The starting design is a nanobody (VHH) modelled against a largely helical face of a DUF5071 domain-containing protein from Chitinophaga.

Target sequence: MKSYIPKAKDDLQAVSILEELPFEEVRMDVTRLLEWVQDLRWHVSRPIGEYLAPHVNEIKDEILQVFSTDDDEWKFSIMAGLIKQAPIKLDEELEVVIKRMRDSPTQREEDADLKWIAEKILN

Starting binder: QLQLVESGGGLVQAGGSMRLSCAASGSSFSRQMGWHRQAPGKQRELVAAIAFDLTKYDDSVKGRFTISRDNTKNTVYLQMNSLKVEDTAVYYCARKVFVRRGAKIYWGQGTQVTVSS

Here is the predicted structure of the unmutated complex.
Amino acid sequence: MKSYIPKAKDDLQAVSILEELPFEEVRMDVTRLLEWVQDLRWHVSRPIGEYLAPHVNEIKDEILQVFSTDDDEWKFSIMAGLIKQAPIKLDEELEVVIKRMRDSPTQREEDADLKWIAEKILN
Amino acid sequence: QLQLVESGGGLVQAGGSMRLSCAASGSSFSRQMGWHRQAPGKQRELVAAIAFDLTKYDDSVKGRFTISRDNTKNTVYLQMNSLKVEDTAVYYCARKVFVRRGAKIYWGQGTQVTVSS
């Protein structure tokens, strides 16, 4: 059951297992999967973000929980590796947050390039 | 200690091309690298930045400059084509490191680019 949760930043075996599973089988572990999308330099982060991207609206609350933290690298990684890759229109609640980051970023958000990635997602 | 070593600057005629390189030592955790420039009497300004597959450019250089990165060498490049006299400046490599409460920017010592008419 947890064989699809990475044990290391380069645990591509776990990612291979994840990629074969329907989303419904991993839904309860999304918060843990998002922890592995903390930094797109990790080998596991992009594939996990891409796996989750079609389900961006189903995992909206888990994404918003990440946005409530002070971990700006994690926010950037979720935006670039998951949200930007989504093949569907974003839920309004996500879109509102991303528009605010584009149009009225805090200084911290600007320093962390969250305005930059918000522009890429929306424009 | 983080060190950034720029190379490739010099004198070039308008319309010419030049490639700048910046090798970064230290941690591989830096997500963003980029180039800034400072012309005499002006503020240092962003020229180009790269983060993973994302790039951005100052409007004055779009279509003429290309930023790229070789992660195996931890090196960032700036290819400058169709150079104009207005591109004359000291070019600084920058490495942005994210910390819990923001970002810290590390600068190279700079390389002079002079474009003659």

Numbering runs sequentially along each chain and follows no antibody scheme. The binder's CDR2 loop covers a hydrophobic surface that includes the target's Leu40, Phe76 and Trp116. CDR1 reaches target Arg41 and Glu73, while CDR3 meets the acidic stretch from Asp111 to Asp113. Every structure and binding outcome here is a prediction, with no experimental measurement behind it. Each design is made from the running best, initially this nanobody, and compared with it.

## Design 1: Leu54 and Lys56

The replacements are leucine 54 to tryptophan and lysine 56 to aspartate. Both original residues lie against target Trp116, and Leu54 also meets Phe76 and Ile117. Predicted affinity is far lower, and no reliable pose emerges. The bulky indole may not fit, or the short carboxylate may cover Trp116 poorly.

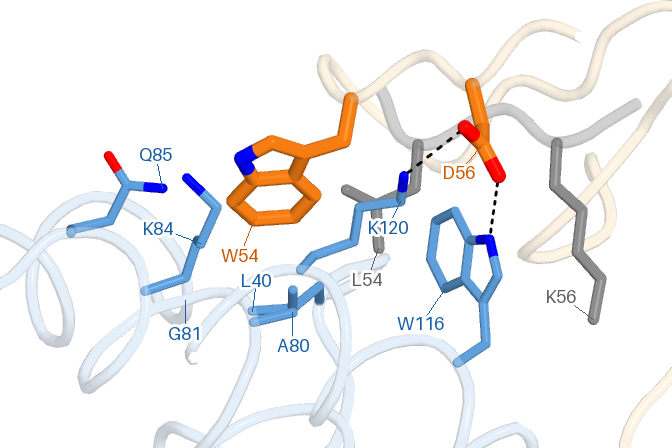
Leucine 54 to tryptophan and lysine 56 to aspartate near target Trp116 and Lys120, with old side chains gray, new ones orange and target residues blue. Here and below, any dashes link polar atoms that lie close in one sampled model; some don't hold up in repeat predictions, and the text doesn't count them.

## Design 2: Asp53

Aspartate 53 to tryptophan alters a residue that forms a salt bridge with target Arg46. This is expected to hurt greatly, and the binder cannot be placed with confidence. The lost charge pair, the added bulk or both may be responsible.

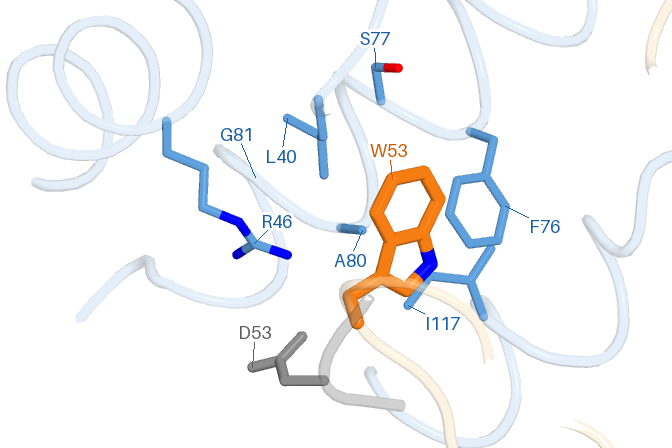
Aspartate 53 to tryptophan, laid onto the earlier pose near target Arg46 and Phe76.

## Design 3: Arg31

Arginine 31 to lysine keeps a positive charge. The arginine pairs with target Glu73, touches Phe76 and hydrogen-bonds to the Ala112 backbone. The predicted effect is neutral. Lysine retains the Glu73 bridge and adds one to target Asp39, but gives up the other two partners and approaches positively charged Arg41, so gains and losses may cancel.

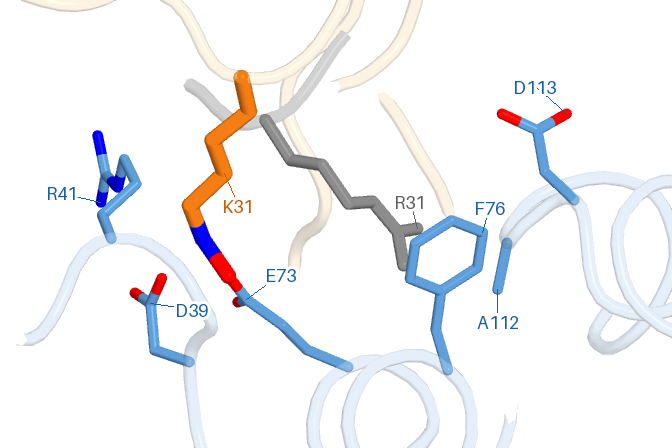
Arginine 31 to lysine among target Asp39, Arg41 and Glu73.

## Design 4: Ser28 and Arg100

This design combines serine 28 to tyrosine with arginine 100 to serine. Ser28 has no lasting partner, and Arg100 only grazes target Arg108. Predicted affinity is about the same. Tyr28 gains a hydrogen bond to target Arg41, perhaps worth little in competition with water, while Ser100 remains peripheral.

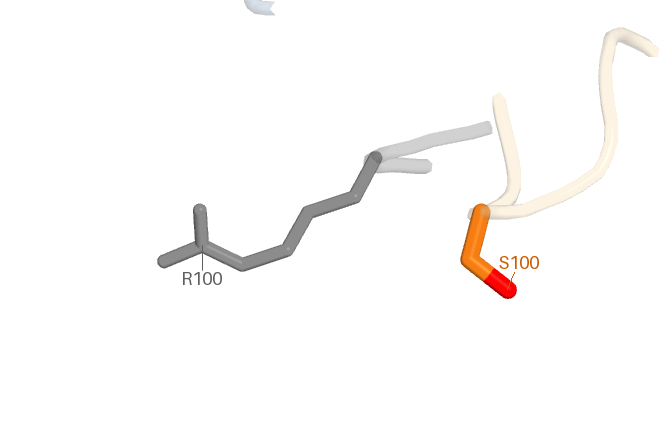
Arginine 100 to serine, with no target residue near enough to draw.

## Design 5: Phe52 and Lys96

Phenylalanine 52 to leucine accompanies lysine 96 to serine. Phe52 rests on target Leu40, Arg41 and Phe76, while Lys96 pairs with Asp113 and hydrogen-bonds to the Asp111 backbone. The predicted effect is strongly negative, with no dependable pose. Leucine offers less packing surface and serine cannot form a salt bridge, so either could be the cause.

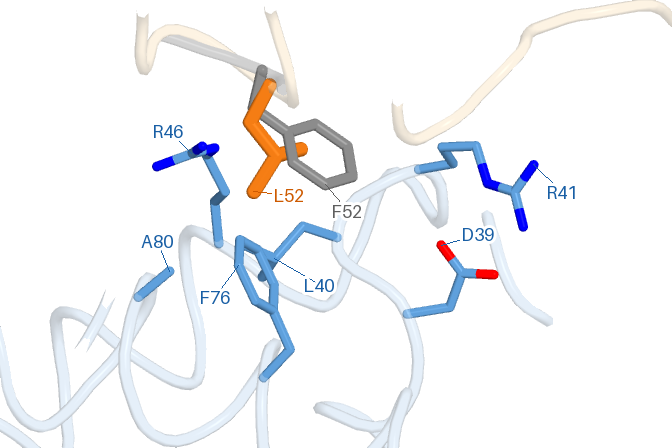
Phenylalanine 52 to leucine, laid onto the earlier pose beside target Leu40, Arg41 and Phe76.

## Design 6: Ser30

Serine 30 to tryptophan enlarges a residue that just brushes target Arg41. The replacement is expected to make little difference. Tryptophan makes the same marginal contact, suggesting that its extra surface goes unused.

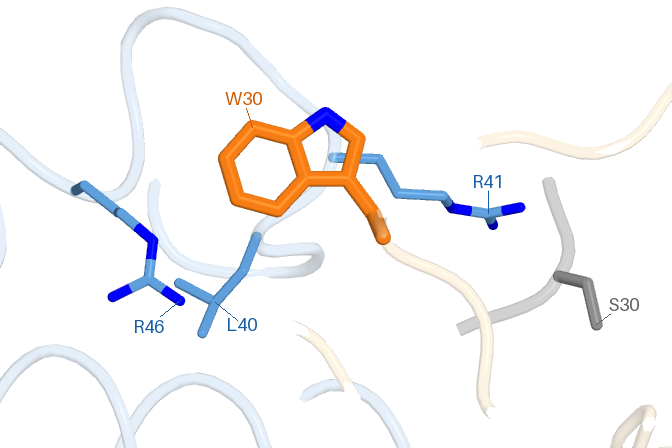
Serine 30 to tryptophan near target Arg41, with the old binder laid onto the new pose.

## Design 7: Leu54 and Lys56

Leucine 54 to isoleucine and lysine 56 to arginine revisit two residues that cover target Trp116. Predicted affinity holds steady. Both still touch that ring, although Ile54 exchanges target Phe76 and Ile117 for Ala80 and Lys120. Unlike design 1, this pair preserves approximate size and charge, which probably explains the tolerance.

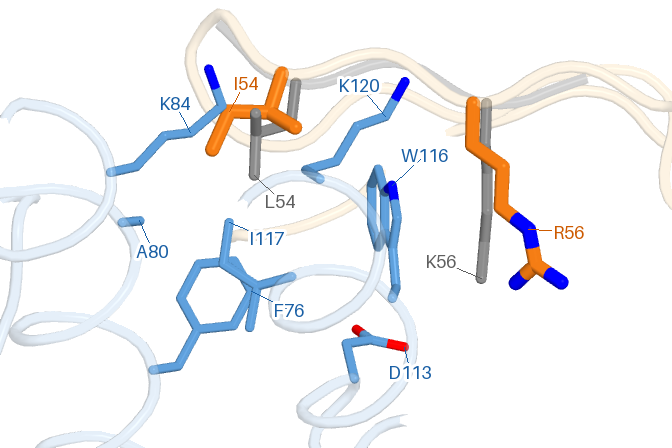
Leucine 54 to isoleucine and lysine 56 to arginine around target Trp116 and Lys120.

## Design 8: Arg31 and Phe52

Here arginine 31 to glycine joins phenylalanine 52 to methionine. Both original side chains touch target Phe76, and Arg31 also bridges to Glu73. The pair is expected to hurt severely, and the pose becomes uncertain. As in design 5, the binder loses its ring at position 52, but the flexible glycine could also be responsible.

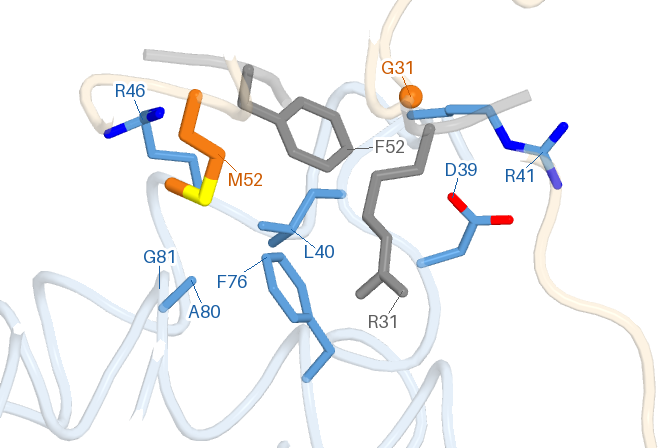
Phenylalanine 52 to methionine and arginine 31 to glycine near target Leu40, Arg41 and Phe76.

## Design 9: Ile50

Isoleucine 50 to valine trims a residue that scarcely reaches target Trp116. The predicted effect is negligible. Valine is similarly marginal, so the missing carbon probably contributes little to the interface.

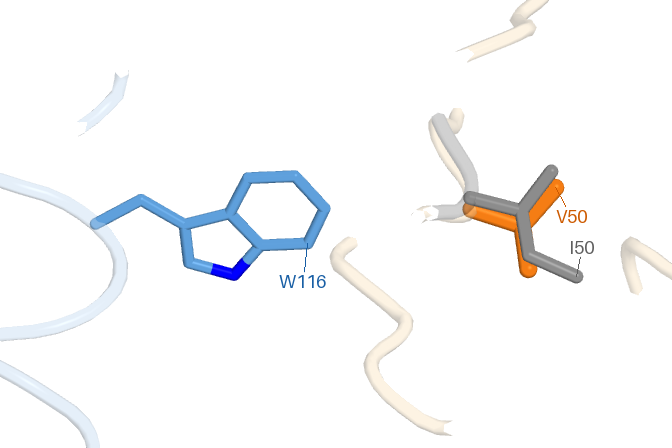
Isoleucine 50 to valine near target Trp116.

## Design 10: Phe29 and Phe52

The replacements are phenylalanine 29 to asparagine and phenylalanine 52 to tyrosine. Both original rings contact target Arg41, with Phe52 also on Leu40 and Phe76. Predicted affinity is essentially unchanged. Asn29 hydrogen-bonds to Arg41 through its backbone and Tyr52 keeps all three partners, although binder Leu54 leaves target Ile117. An aromatic ring at position 52 seems to preserve the local packing.

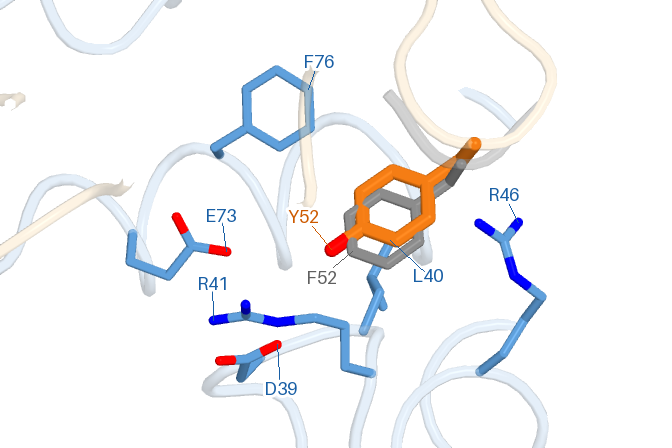
Phenylalanine 52 to tyrosine beside target Leu40, Arg41 and Phe76.

## Design 11: Phe29 and Arg31

Still working from the starting nanobody, this design pairs phenylalanine 29 to arginine with arginine 31 to tyrosine. Phe29 leans on target Arg41, while Arg31 engages Glu73, Phe76 and Ala112. Predicted affinity is far higher, and both replacements enter the running best.

The Arg29 backbone hydrogen-bonds to target Arg41, and Tyr31 both touches and hydrogen-bonds to target Asp113. Binder Phe98 gains contact with target Asp72, Glu73 and Phe76, while Leu54 loses Ile117. Removing Arg31 may let CDR3 settle onto the surface it occupied, though neither replacement can be credited alone.

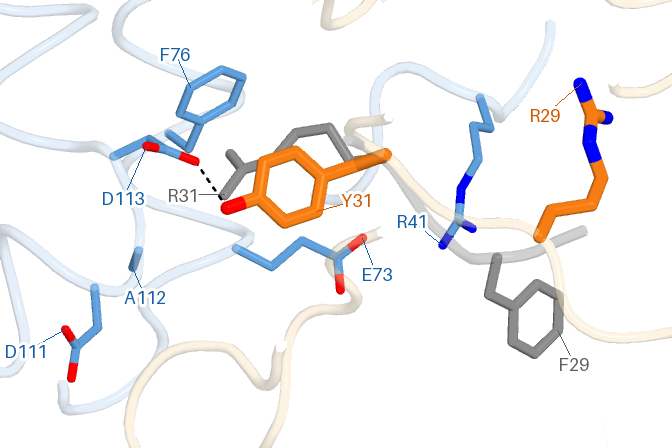
Arginine 31 to tyrosine and phenylalanine 29 to arginine near target Arg41, Glu73 and Asp113.

## Design 12: Gln32 and Asp53

Glutamine 32 to leucine comes with aspartate 53 to tyrosine. Gln32 hydrogen-bonds to target Asp113 and touches Trp116, while Asp53 pairs with Arg46. The predicted effect is sharply negative, and no trustworthy pose remains. Neither new side chain can reproduce the original polar interaction, and design 2 suggests that replacing Asp53 with a large ring could suffice.

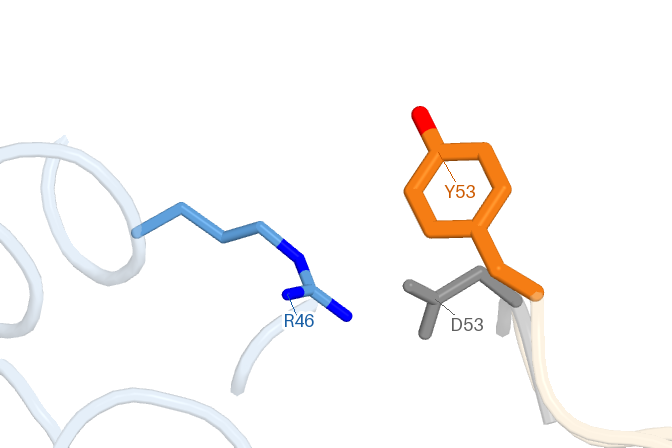
Aspartate 53 to tyrosine, laid onto the earlier pose beside target Arg46.

## Design 13: Lys56

Lysine 56 to histidine changes a long side chain lying along target Trp116. Predicted affinity is lower. Histidine still touches the ring, while binder Phe98 loses target Asp72. Since arginine is tolerated here, length or positive charge may matter beside the indole, but the local contacts do not explain the drop.

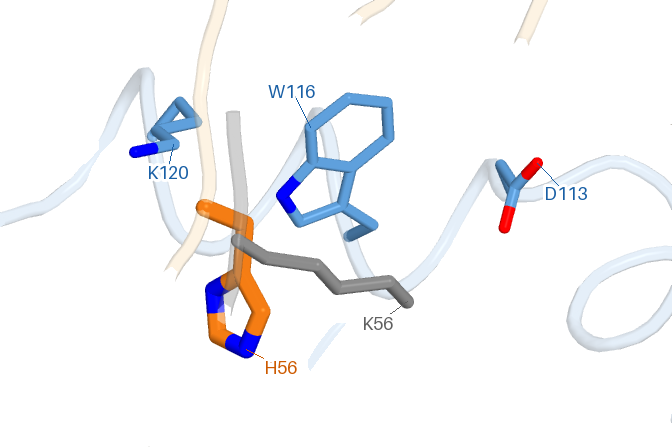
Lysine 56 to histidine beside target Trp116.

## Design 14: Lys96 and Phe98

Lysine 96 to histidine and phenylalanine 98 to histidine both fall in CDR3. Lys96 engages target Asp111 and Asp113, and Phe98 spans Asp72, Glu73, Phe76 and Ala112. Together they are expected to hurt badly, leaving no convincing pose. Histidine is shorter than lysine, mostly uncharged and more polar than phenylalanine, so it may serve poorly in either role.

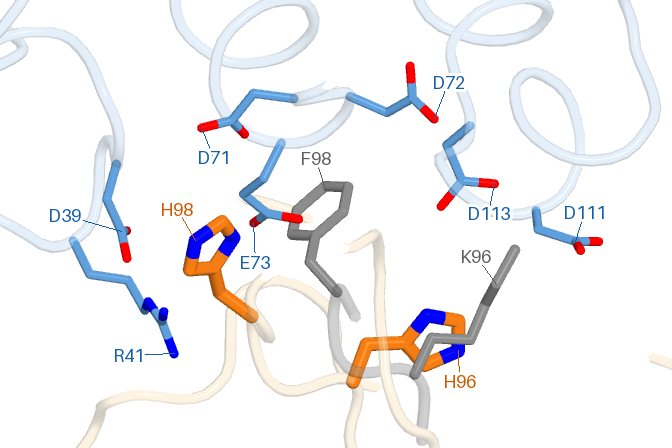
Phenylalanine 98 to histidine and lysine 96 to histidine near target Glu73, Asp111 and Asp113.

## Design 15: Gly102

Glycine 102 to arginine adds a side chain where the binder backbone hydrogen-bonds to target Asp72. The predicted effect is positive, and this becomes the running best. Arg102 lies against target Arg108, taking over from binder Arg101. The binder's Tyr31, Ala49 and Lys96 gain packing on target Phe76, Trp116 and Asp113, respectively. Arginines can stack despite their like charges, but the benefit may come from the wider adjustment.

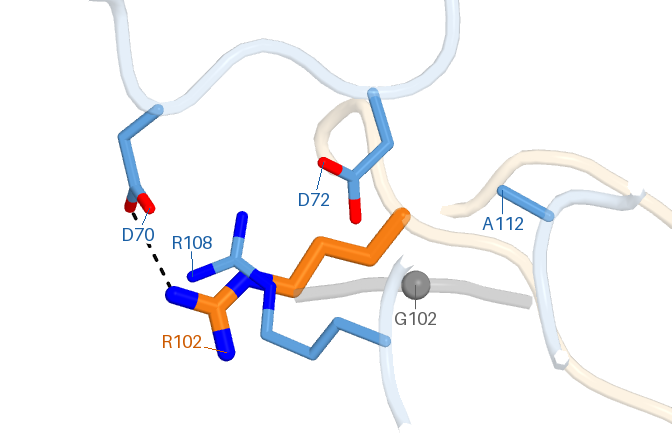
Glycine 102 to arginine near target Asp72 and Arg108.

## Design 16: Arg101

Arginine 101 to glycine removes a side chain that forms salt bridges with target Asp71 and Glu73 and hydrogen-bonds to Gln38. Predicted affinity is about the same, and Arg101 stays in the running best. Glycine preserves the backbone-to-backbone hydrogen bonds with target Asp72 and Glu73. These may matter more than the salt bridges, whose formation requires charged groups to shed water.

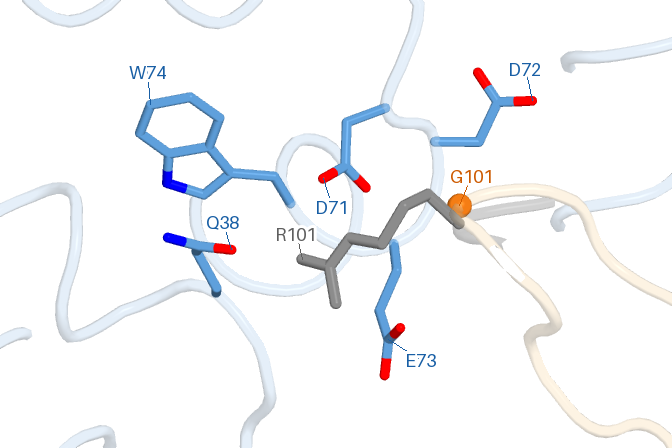
Arginine 101 to glycine beside target Gln38, Asp71, Asp72 and Glu73.

## Design 17: Ser30 and Lys56

Serine 30 to valine is combined with lysine 56 to arginine. Ser30 has no persistent contact, and Lys56 rests on target Trp116. The pair is expected neither to help nor to hurt. Val30 skims target Arg41, and Arg56 keeps Trp116. Binder Arg29 gains packing on the like-charged Arg41 while Gln32 and Ala49 leave Trp116, apparently with little net consequence.

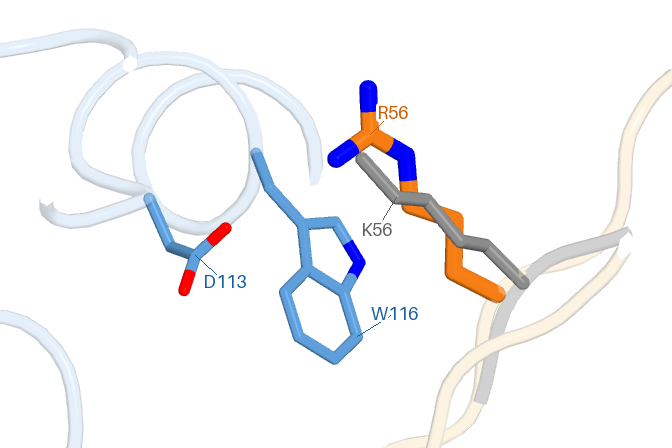
Lysine 56 to arginine near target Asp113 and Trp116.

## Design 18: Arg102

Arginine 102 to tryptophan replaces the residue lying against target Arg108. The predicted effect is negative, so arginine is retained. Tryptophan still touches Arg108 and removes the charge repulsion, but binder Phe98 loses target Phe76. The rigid ring may disturb how CDR3 sits.

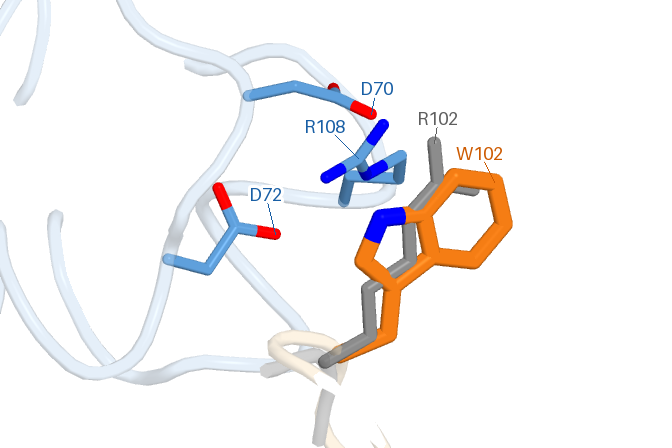
Arginine 102 to tryptophan near target Asp70, Asp72 and Arg108.

## What the target favors

The overall best is design 15, with predicted affinity far higher than at the start and a confidently modelled interface. It carries phenylalanine 29 to arginine, arginine 31 to tyrosine and glycine 102 to arginine.

Final binder: QLQLVESGGGLVQAGGSMRLSCAASGSSRSYQMGWHRQAPGKQRELVAAIAFDLTKYDDSVKGRFTISRDNTKNTVYLQMNSLKVEDTAVYYCARKVFVRRRAKIYWGQGTQVTVSS

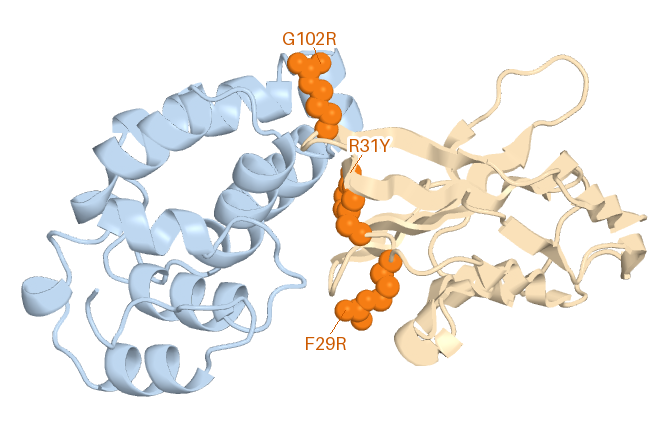
The whole final complex, with the target pale blue, the binder pale orange and side chains that differ from the start as orange spheres.

The predictions favor hydrophobic packing bordered by specific polar contacts. In CDR2 this means an aromatic ring at binder position 52 against target Leu40, Arg41 and Phe76, and aspartate at 53 facing Arg46. Target Trp116 suits leucine or isoleucine at 54 and lysine or arginine at 56. The binder's Tyr31, Gln32 and Lys96 converge on target Asp113, and Phe98 reaches Phe76, though the evidence for these residues, and for Arg29, comes from paired replacements. Arginine is preferred to glycine or tryptophan at 102, whereas position 101 seems to contribute mainly through its backbone.

Little is predicted to come from the replacements tried at peripheral positions 28, 30, 50 and 100. The changes to avoid, on these predictions, are large rings at 53, histidine at 56, tryptophan at 54 together with aspartate at 56, and combinations that remove the ring at 52 or the lysine at 96.